# Interface substitutions in a minibinder against an anti-sigma regulatory kinase

Target, the anti-sigma regulatory factor serine/threonine protein kinase from Methanobacteriaceae: MNSMNFKVEIDELHRLNEFILNELPHEDFMVNLIVEEIFVNIVNYSQTEYIIVNLDYKEPNLTIEFVDNGIEFNPLSKEDYEAPDSIEDAKIGGLGIHLTKEIADELDYHYEDGENHLMIVKKVE

Starting design, a 94-residue minibinder: ERRNLVYKLTLDIDGIELIIEIRRGRLYVEARRGGEVVFSEVVAEDYDPLEPLHVEEARDIGLRKFKAHFGVDVKEMARLLRNVRVRVFLYEER

In silico complex, binder last:
């Protein structure tokens, strides 16, 4: 298991993407999509002082854990209104959360000792 | 120099080439099948290829446009993306 601390800033996404890539045998677009959406949601809504990402790759399973000390908030519980069909009504966000729920092999969220813990297990072959 | 930077993400989704591009502050989304354009749109302005949030938003918008245009739900979208081939470019246009 490898661990890395991130500043509560969107610009940290490049470090996060490299951290993920270094733990995998190859780039996985769905993992990147999931991880980036969750990180952005934590930055925007958690009111946290820090973000810790823990990775454990035991082929073929990648386990990703996000830890923050913000308000009690599950990034996967954010609901979007129904996406519009027209370009004038296009809304940003939420597709990654819905995709996470569809493609993750395991999901677990809990709040413990002042910290949010979100775990995702995804098969990466 | 960011005015001249182009971000281009190309996704091959089940034989459909989805192209998401930020160029000169504009977000372009285009899909092609068999070399023919299925749709092509300028979706938004004030996008910066160096801003990670803008790139993430561009990708989400592109995927939503694909999903809406081809009438796929989230489960089908997840299935289609499982085998997606991806190319990403960040370059200067003269």
């Amino acid at each position: 298991m490898n661990s890395m601390n991130f500043k509560v800033e969107i610009d940290e996404l490049h470090r996060l993407n490299e951290f993920i890539l270094n733990e995998l045998p190859h780039e996985d677009f769905m993992v990147n999509l999931i991880v980036e959406e969750i990180f952005v949601n934590i930055v925007n809504y958690s009111q946290t002082e820090y973000i810790i990402v823990n990775l454990d790759y035991k082929e073929p399973n990648l386990t990703i854990e996000f830890v923050d000390n913000g308000i009690e908030f599950n990034p996967l519980s954010k609901e979007d209104y129904e996406a519009p069909d027209s370009i004038e009504d296009a809304k940003i966000g939420g597709l990654g959360i819905h995709l996470t729920k569809e493609i993750a092999d395991e999901l677990d969220y809990h709040y413990e000792d002042g910290e949010n813990h979100l775990m995702i297990v995804k098969k990466v072959e | 120099e960011r005015r001249n930077l182009v971000y281009k993400l190309t996704l091959d989704i089940d034989g459909i080439e989805l192209i998401i591009e930020i160029r000169r502050g504009r977000l372009y989304v285009e899909a092609r099948r068999g070399g023919e354009v299925v749709f092509s749109e300028v979706v938004a302005e004030d996008y910066d290829p160096l801003e990670p949030l803008h790139v993430e938003e561009a990708r989400d918008i592109g995927l939503r446009k694909f999903k809406a245009h081809f009438g796929v739900d989230v489960k089908e979208m997840a299935r289609l993306l499982r085998n997606v081939r991806v190319r990403v470019f960040l370059y200067e246009e003269r």

The site was largely helical. It combined nonpolar target residues, including Phe29, Met30, Val40, Leu95 and Leu99, with the acidic Glu36, Glu37 and Glu102. The binder met this surface with helices 1 and 2, aided by strands 1 and 5. All structures were modeled, and every effect on binding is a prediction drawn from them, not a measurement. Each step was made from, and compared with, the best design so far, called the parent.

## Helix 1 and strand 5

Step 1 changed Arg59 to Leu and Asp60 to Ser in binder helix 1, and was predicted to impair binding severely. In the parent, Arg59 lay against target Phe29 and formed a salt bridge with target Glu36, while Asp60 hydrogen-bonded to the backbone of target Gly93. The variant could not be placed reliably on the target. Leucine cannot form a salt bridge, a plausible cost, but the two substitutions were not separated.

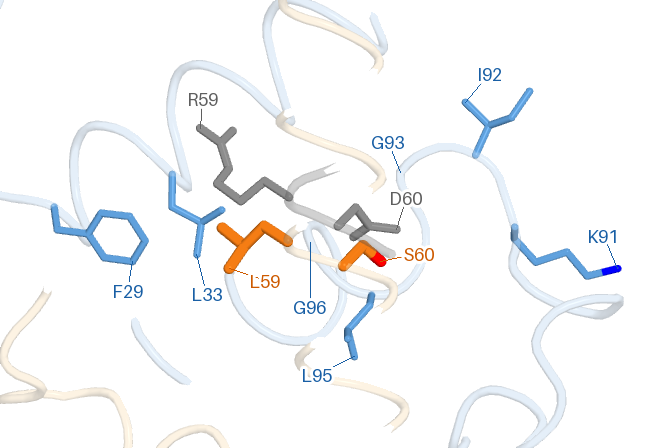
Arg59 to Leu and Asp60 to Ser near target Phe29, Leu33 and Gly93, with old side chains gray, new ones orange and target residues blue. These views use one predicted model apiece and draw its polar contacts as dashes; a bond that most other predictions lack is treated as absent in the text.

Step 2, Pro52 to Asp with Leu63 to Ala in the same helix, was expected to give a much weaker binder. Pro52 had rested on target Leu13 and Leu63 on target Phe29, and the variant's binding mode was again uncertain. Putting a charge at one nonpolar contact and shortening the side chain at the other may have removed needed packing. The starting design remained the parent.

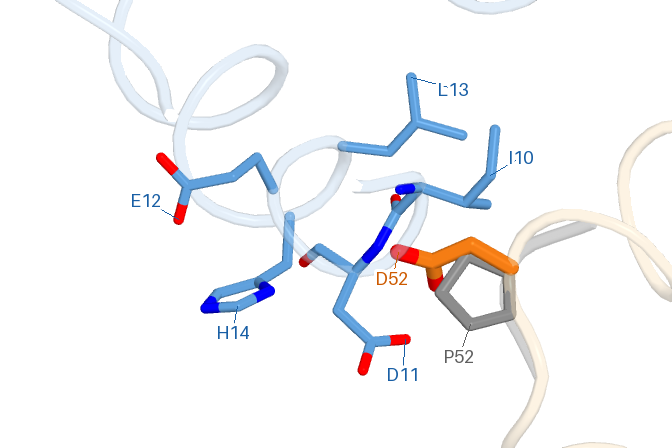
Pro52 to Asp, overlaid on the parent's pose, near target Asp11, Glu12 and Leu13.

Step 3 combined Arg64 to Ala in helix 1 with Val88 to Arg in strand 5. Predicted binding was much stronger, and the variant became the parent. Arg64 had paired with target Asp80, hydrogen-bonded to the target backbone at Lys91 and Gly93, and touched Leu95; alanine only grazed target Ala90 and Leu95. Binder Asp60 also lost its backbone hydrogen bond and now lay near target Glu37. However, Arg88 formed a salt bridge with target Glu27, where valine had made no lasting contact. The gain may reflect this new charge pair, a better seating of helix 1 without the bulky Arg64, or both.

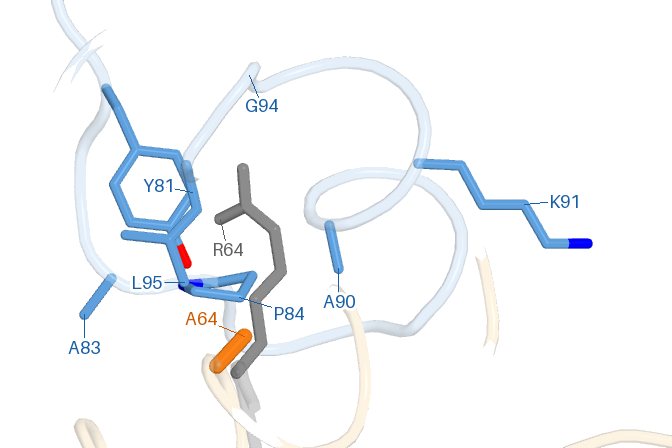
Arg64 to Ala beside target Ala90, Lys91 and Leu95.

## The helices facing target Glu36, Leu95 and Glu102

In step 4, Arg59 to Met and Lys67 to Gly, both in helix 1, were predicted to be highly damaging and were not kept. Met59 still touched target Phe29 but lacked arginine's contact with target Leu33 and its salt bridge to Glu36. Gly67 gave up lysine's packing against target Leu95, and glycine also tends to destabilize helices. As in step 1, a nonpolar residue at position 59 accompanied a large loss, suggesting that the charge mattered.

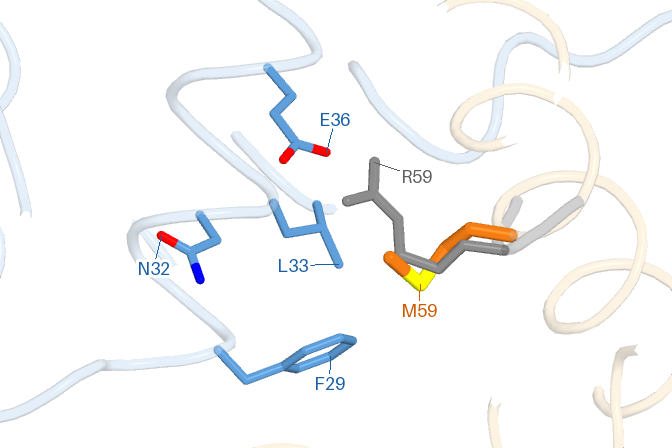
Arg59 to Met among target Phe29, Leu33 and Glu36.

Step 5 changed Lys67 to Val in helix 1 and Lys75 to Asn in helix 2. The pair was expected to hurt, so the parent stood. Val67 preserved the contact with target Leu95, but Asn75 scarcely reached target Glu102, against which lysine had packed. Binder Ile61 also lost contact with target Lys91. A long, positive side chain may suit the neighborhood of Glu102, although valine's poor helix propensity could also have contributed.

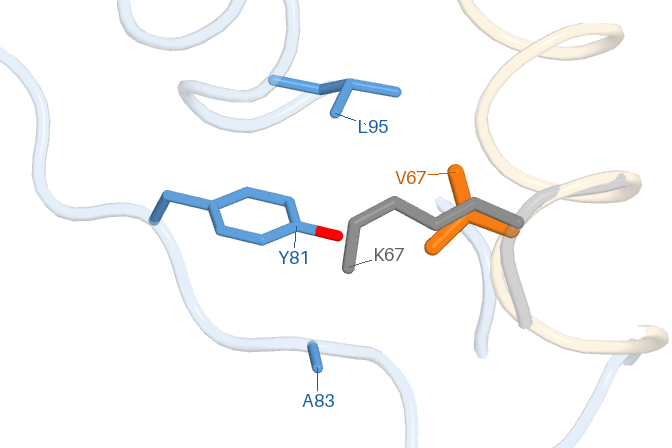
Lys67 to Val near target Tyr81, Ala83 and Leu95.

Glu56 to Tyr and Lys67 to Met, the helix 1 substitutions of step 6, were predicted to improve binding and were carried forward. Glu56 had held a negative charge close to target Glu37. Tyrosine instead hydrogen-bonded to that residue and packed against target Glu36, Glu37 and Val40. Met67 kept the contact with target Leu95 using an uncharged chain. Relief of repulsion and better nonpolar matching are both reasonable explanations. Elsewhere, binder Val74 and Arg82 gained contacts with target Tyr81 and Met30, respectively, while binder Pro52 and Leu81 lost those with target His14 and Leu99.

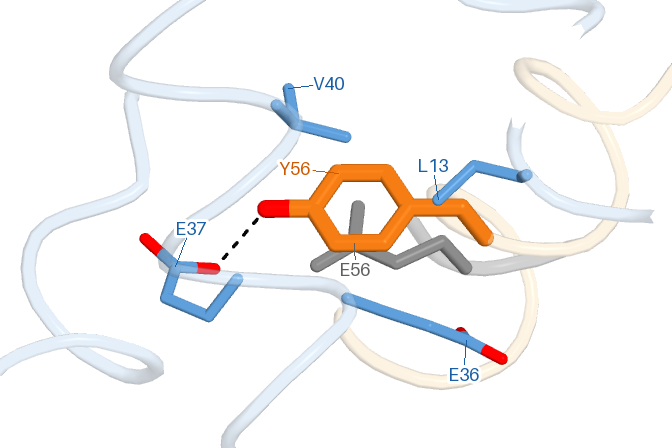
Glu56 to Tyr beside target Glu36, Glu37 and Val40.

Step 7 changed Tyr56 to Val in helix 1 and Ala78 to Val in helix 2. This variant was expected to be a stronger binder and became the parent. Val56 touched only target Glu36, giving up tyrosine's hydrogen bond, while Val78 added target Ile103 to alanine's contact with Glu102. Binder Pro52 and Leu53 regained target His14 and Val40, and binder Val74 lost target Tyr81. The aromatic ring thus appeared dispensable. A smaller neutral residue may have let the start of helix 1 settle, while Val78 extended the nonpolar contact of helix 2.

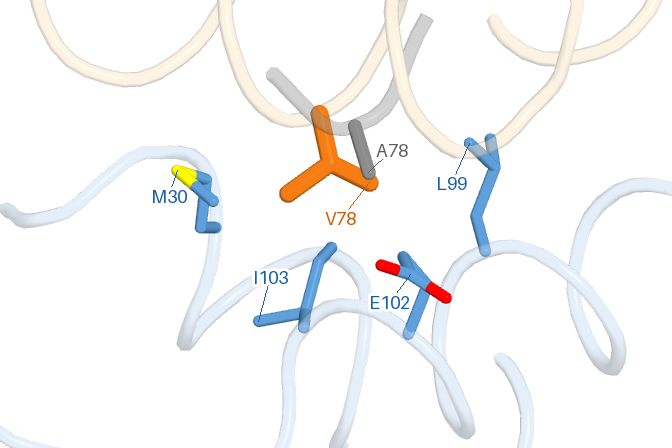
Ala78 to Val near target Met30, Leu99, Glu102 and Ile103.

Step 8, Pro52 to Ala with Val78 to His, left predicted binding about the same, and the parent was retained. Ala52 touched target Ile10 in place of Leu13 and His14. His78 kept valine's contacts, reached target Met30, and hydrogen-bonded to both the side chain and backbone of target Glu102. These added contacts brought no net benefit, perhaps because burying a polar ring or losing the proline offset them.

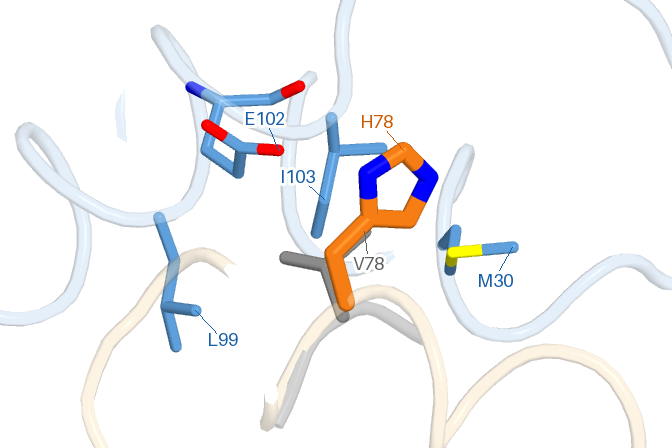
Val78 to His among target Met30, Glu102 and Ile103.

## Contacts around target Val40 and Phe29

In step 9, Leu53 to His in helix 1 and Arg88 to Tyr in strand 5 were expected to hurt greatly, and neither was kept. His53 maintained leucine's contact with target Val40 and added Ile10, placing a polar ring against nonpolar side chains. Tyr88 lost the salt bridge to target Glu27 and found no stable partner. This agreed with a role for Arg88 in step 3, though neither step isolated it.

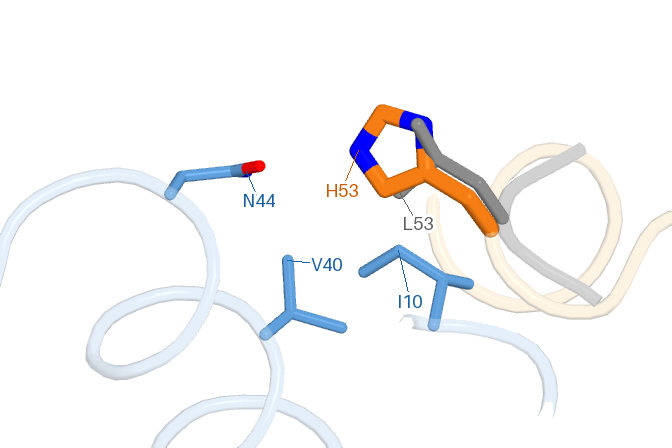
Leu53 to His near target Ile10, Val40 and Asn44.

Step 10 paired Leu53 to Phe with Lys75 to Gln. Predicted binding was weaker, leaving the parent in place. Both new residues kept their target partners, Val40 and Glu102 respectively, but binder Pro52 lost target Leu13 and binder Glu51 no longer lay near target Asp11. The larger ring may have displaced the start of helix 1. Alternatively, as in step 5, removing the positive charge beside target Glu102 may have been costly.

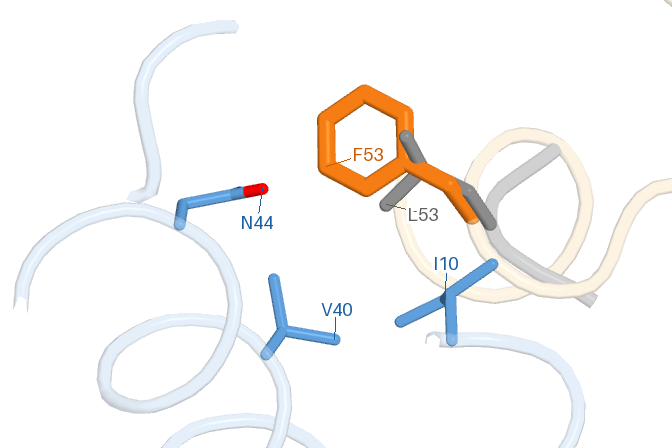
Leu53 to Phe beside target Ile10, Val40 and Asn44.

Asp60 to Gly in helix 1 and Leu81 to Pro in helix 2, tested in step 11, were predicted to impair binding sharply and were discarded. Glycine removed a like charge near target Glu37 but only brushed the surface. Proline lost leucine's packing against target Phe29 and Met30. Binder Val56 and Met77 also parted from target Glu36 and Leu99. Both new residues disfavor helices, so structural disruption and lost packing probably outweighed any electrostatic relief.

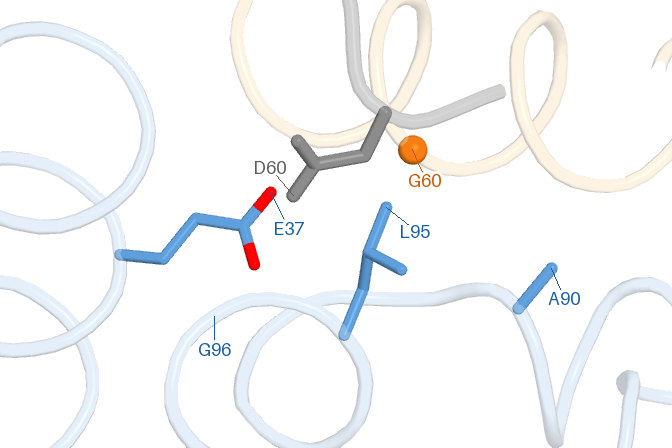
Asp60 to Gly near target Glu37, Ala90 and Leu95.

Step 12 changed Leu11 to Phe in strand 1 and Leu53 to Val in helix 1. The result was expected to be a far weaker binder and was set aside. Phe11 still met target Phe29, but binder Val84 no longer did, possibly through crowding. Val53 touched target Ile10 instead of Val40, and binder Pro52 shifted from target His14 toward Ile10. New contacts from binder Phe39 and Ala68 to target Ile87 and Pro84 suggested a broader change in seating.

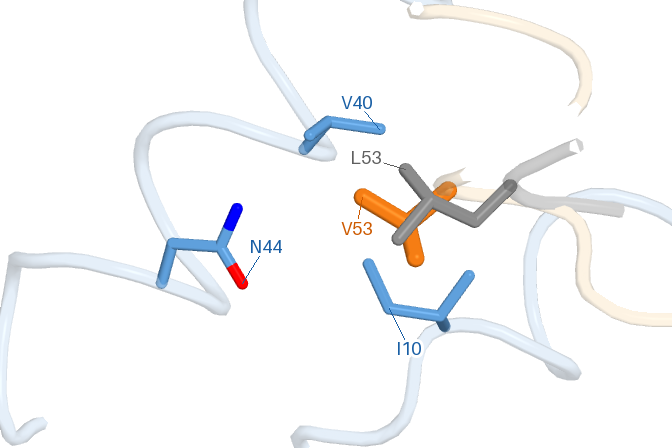
Leu53 to Val with target Ile10, Val40 and Asn44.

Step 13 repeated Leu11 to Phe, now with Val86 to Tyr in strand 5. The combination was predicted to be strongly damaging and was not adopted. Both positions still contacted target Phe29, and Tyr86 added a hydrogen bond to target Glu27. Binder Ala68 gained target Ile87, while binder Pro52 lost target Leu13. These contacts alone did not explain so large a loss. The two Phe11 variants together suggested limited room for aromatic rings around target Phe29.

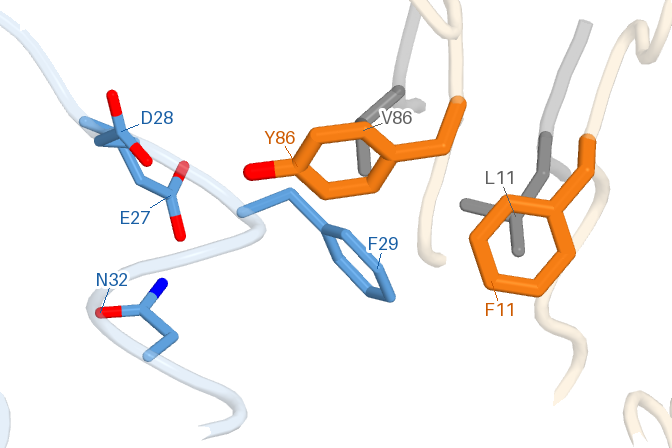
Val86 to Tyr and Leu11 to Phe around target Glu27, Phe29 and Asn32.

## The surface from target Pro84 to Asp105

In step 14, Met67 to Ile and Ala68 to Trp in helix 1 were predicted to be tolerated, with essentially no change, and the parent was kept. Isoleucine packed against target Leu95 as methionine had. Trp68 lay across target Pro84, Ser86 and Ile87, where alanine had no consistent contact. Covering this stretch apparently added little, unless the change at position 67 masked a benefit.

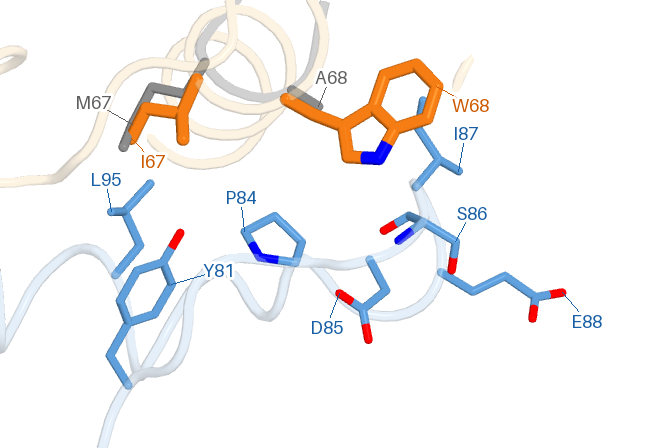
Ala68 to Trp and Met67 to Ile near target Pro84, Ser86, Ile87 and Leu95.

Step 15 introduced Val74 to Tyr in helix 2 and Val86 to Leu in strand 5. Predicted binding was weaker, and both were dropped. Tyr74 retained target His98 and Leu99 and reached target Tyr81 and Leu95, but lost Glu102. Leu86 touched target Phe29, as valine had. Both substitutions added bulk, which may have fitted poorly where a compact valine already reached the surface.

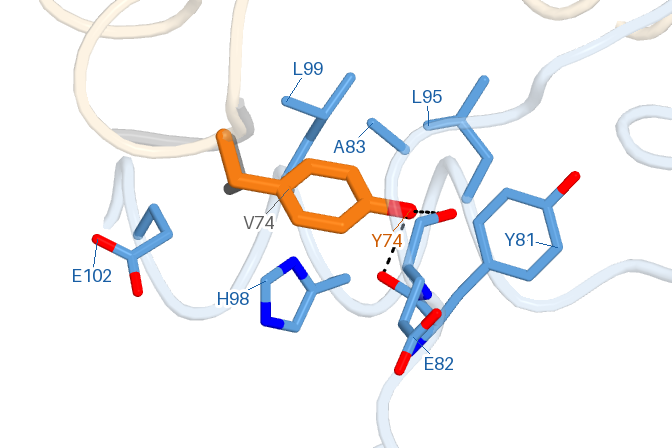
Val74 to Tyr among target Tyr81, Leu95, His98, Leu99 and Glu102.

Step 16, Val74 to Asp with Val78 to Arg in helix 2, was expected to hurt and did not replace the parent. Asp74 hydrogen-bonded to target His98 but lost Leu99 and placed a negative charge against target Glu102. Arg78 kept valine's packing, adding a hydrogen bond to the backbone of target Glu102 and a salt bridge with target Asp105. The likely cost of a carboxylate at a nonpolar contact may have exceeded these polar gains.

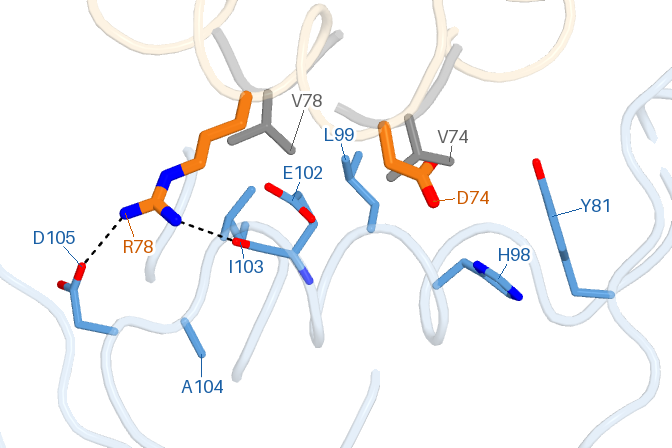
Val78 to Arg and Val74 to Asp near target His98, Leu99, Glu102 and Asp105.

## The whole interface

The best design overall came from step 7: ERRNLVYKLTLDIDGIELIIEIRRGRLYVEARRGGEVVFSEVVAEDYDPLEPLHVVEARDIGLAKFMAHFGVDVKEMVRLLRNVRVRRFLYEER

It carried Glu56 to Val, Arg64 to Ala, Lys67 to Met, Ala78 to Val and Val88 to Arg. Its interface was modeled with confidence, and its predicted binding was much stronger than that of the starting design.

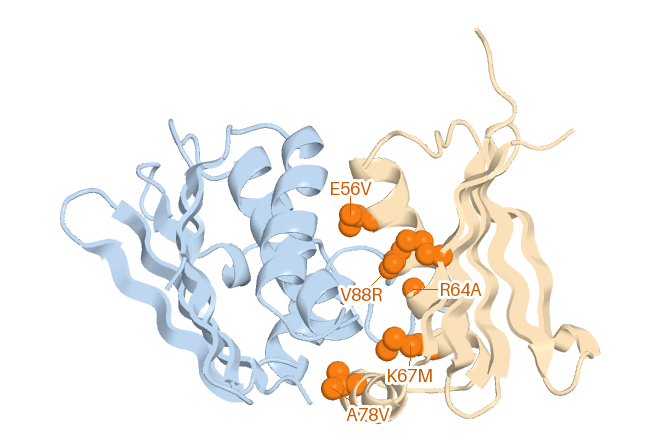
The final complex, with the target pale blue, the binder pale orange and side chains that differ from the start as orange spheres.

Because substitutions came in pairs, the preferences of single positions remain inferences. The predictions favored aliphatic side chains around target Phe29 and Met30, supplied by binder Leu11, Leu81, Val84 and Val86. They also favored leucine at binder position 53 against target Val40, and nonpolar residues at 67, 74, 77 and 78 along target Leu95, Leu99 and Ile103, although histidine was tolerated at 78. Facing the target's acidic residues, they favored Arg59 near Glu36 and Glu37, Arg88 near Glu27, Lys75 near Glu102, and a neutral residue at binder position 56.

The predictions argued against acidic residues at binder positions 56 and 74, loss of the positive charges at 59, 75 and 88, added bulk at 11 and 86, and new glycines or prolines within the helices. Extra contacts alone did not reliably strengthen predicted binding; the favored side chains matched the local charge and fitted the available space.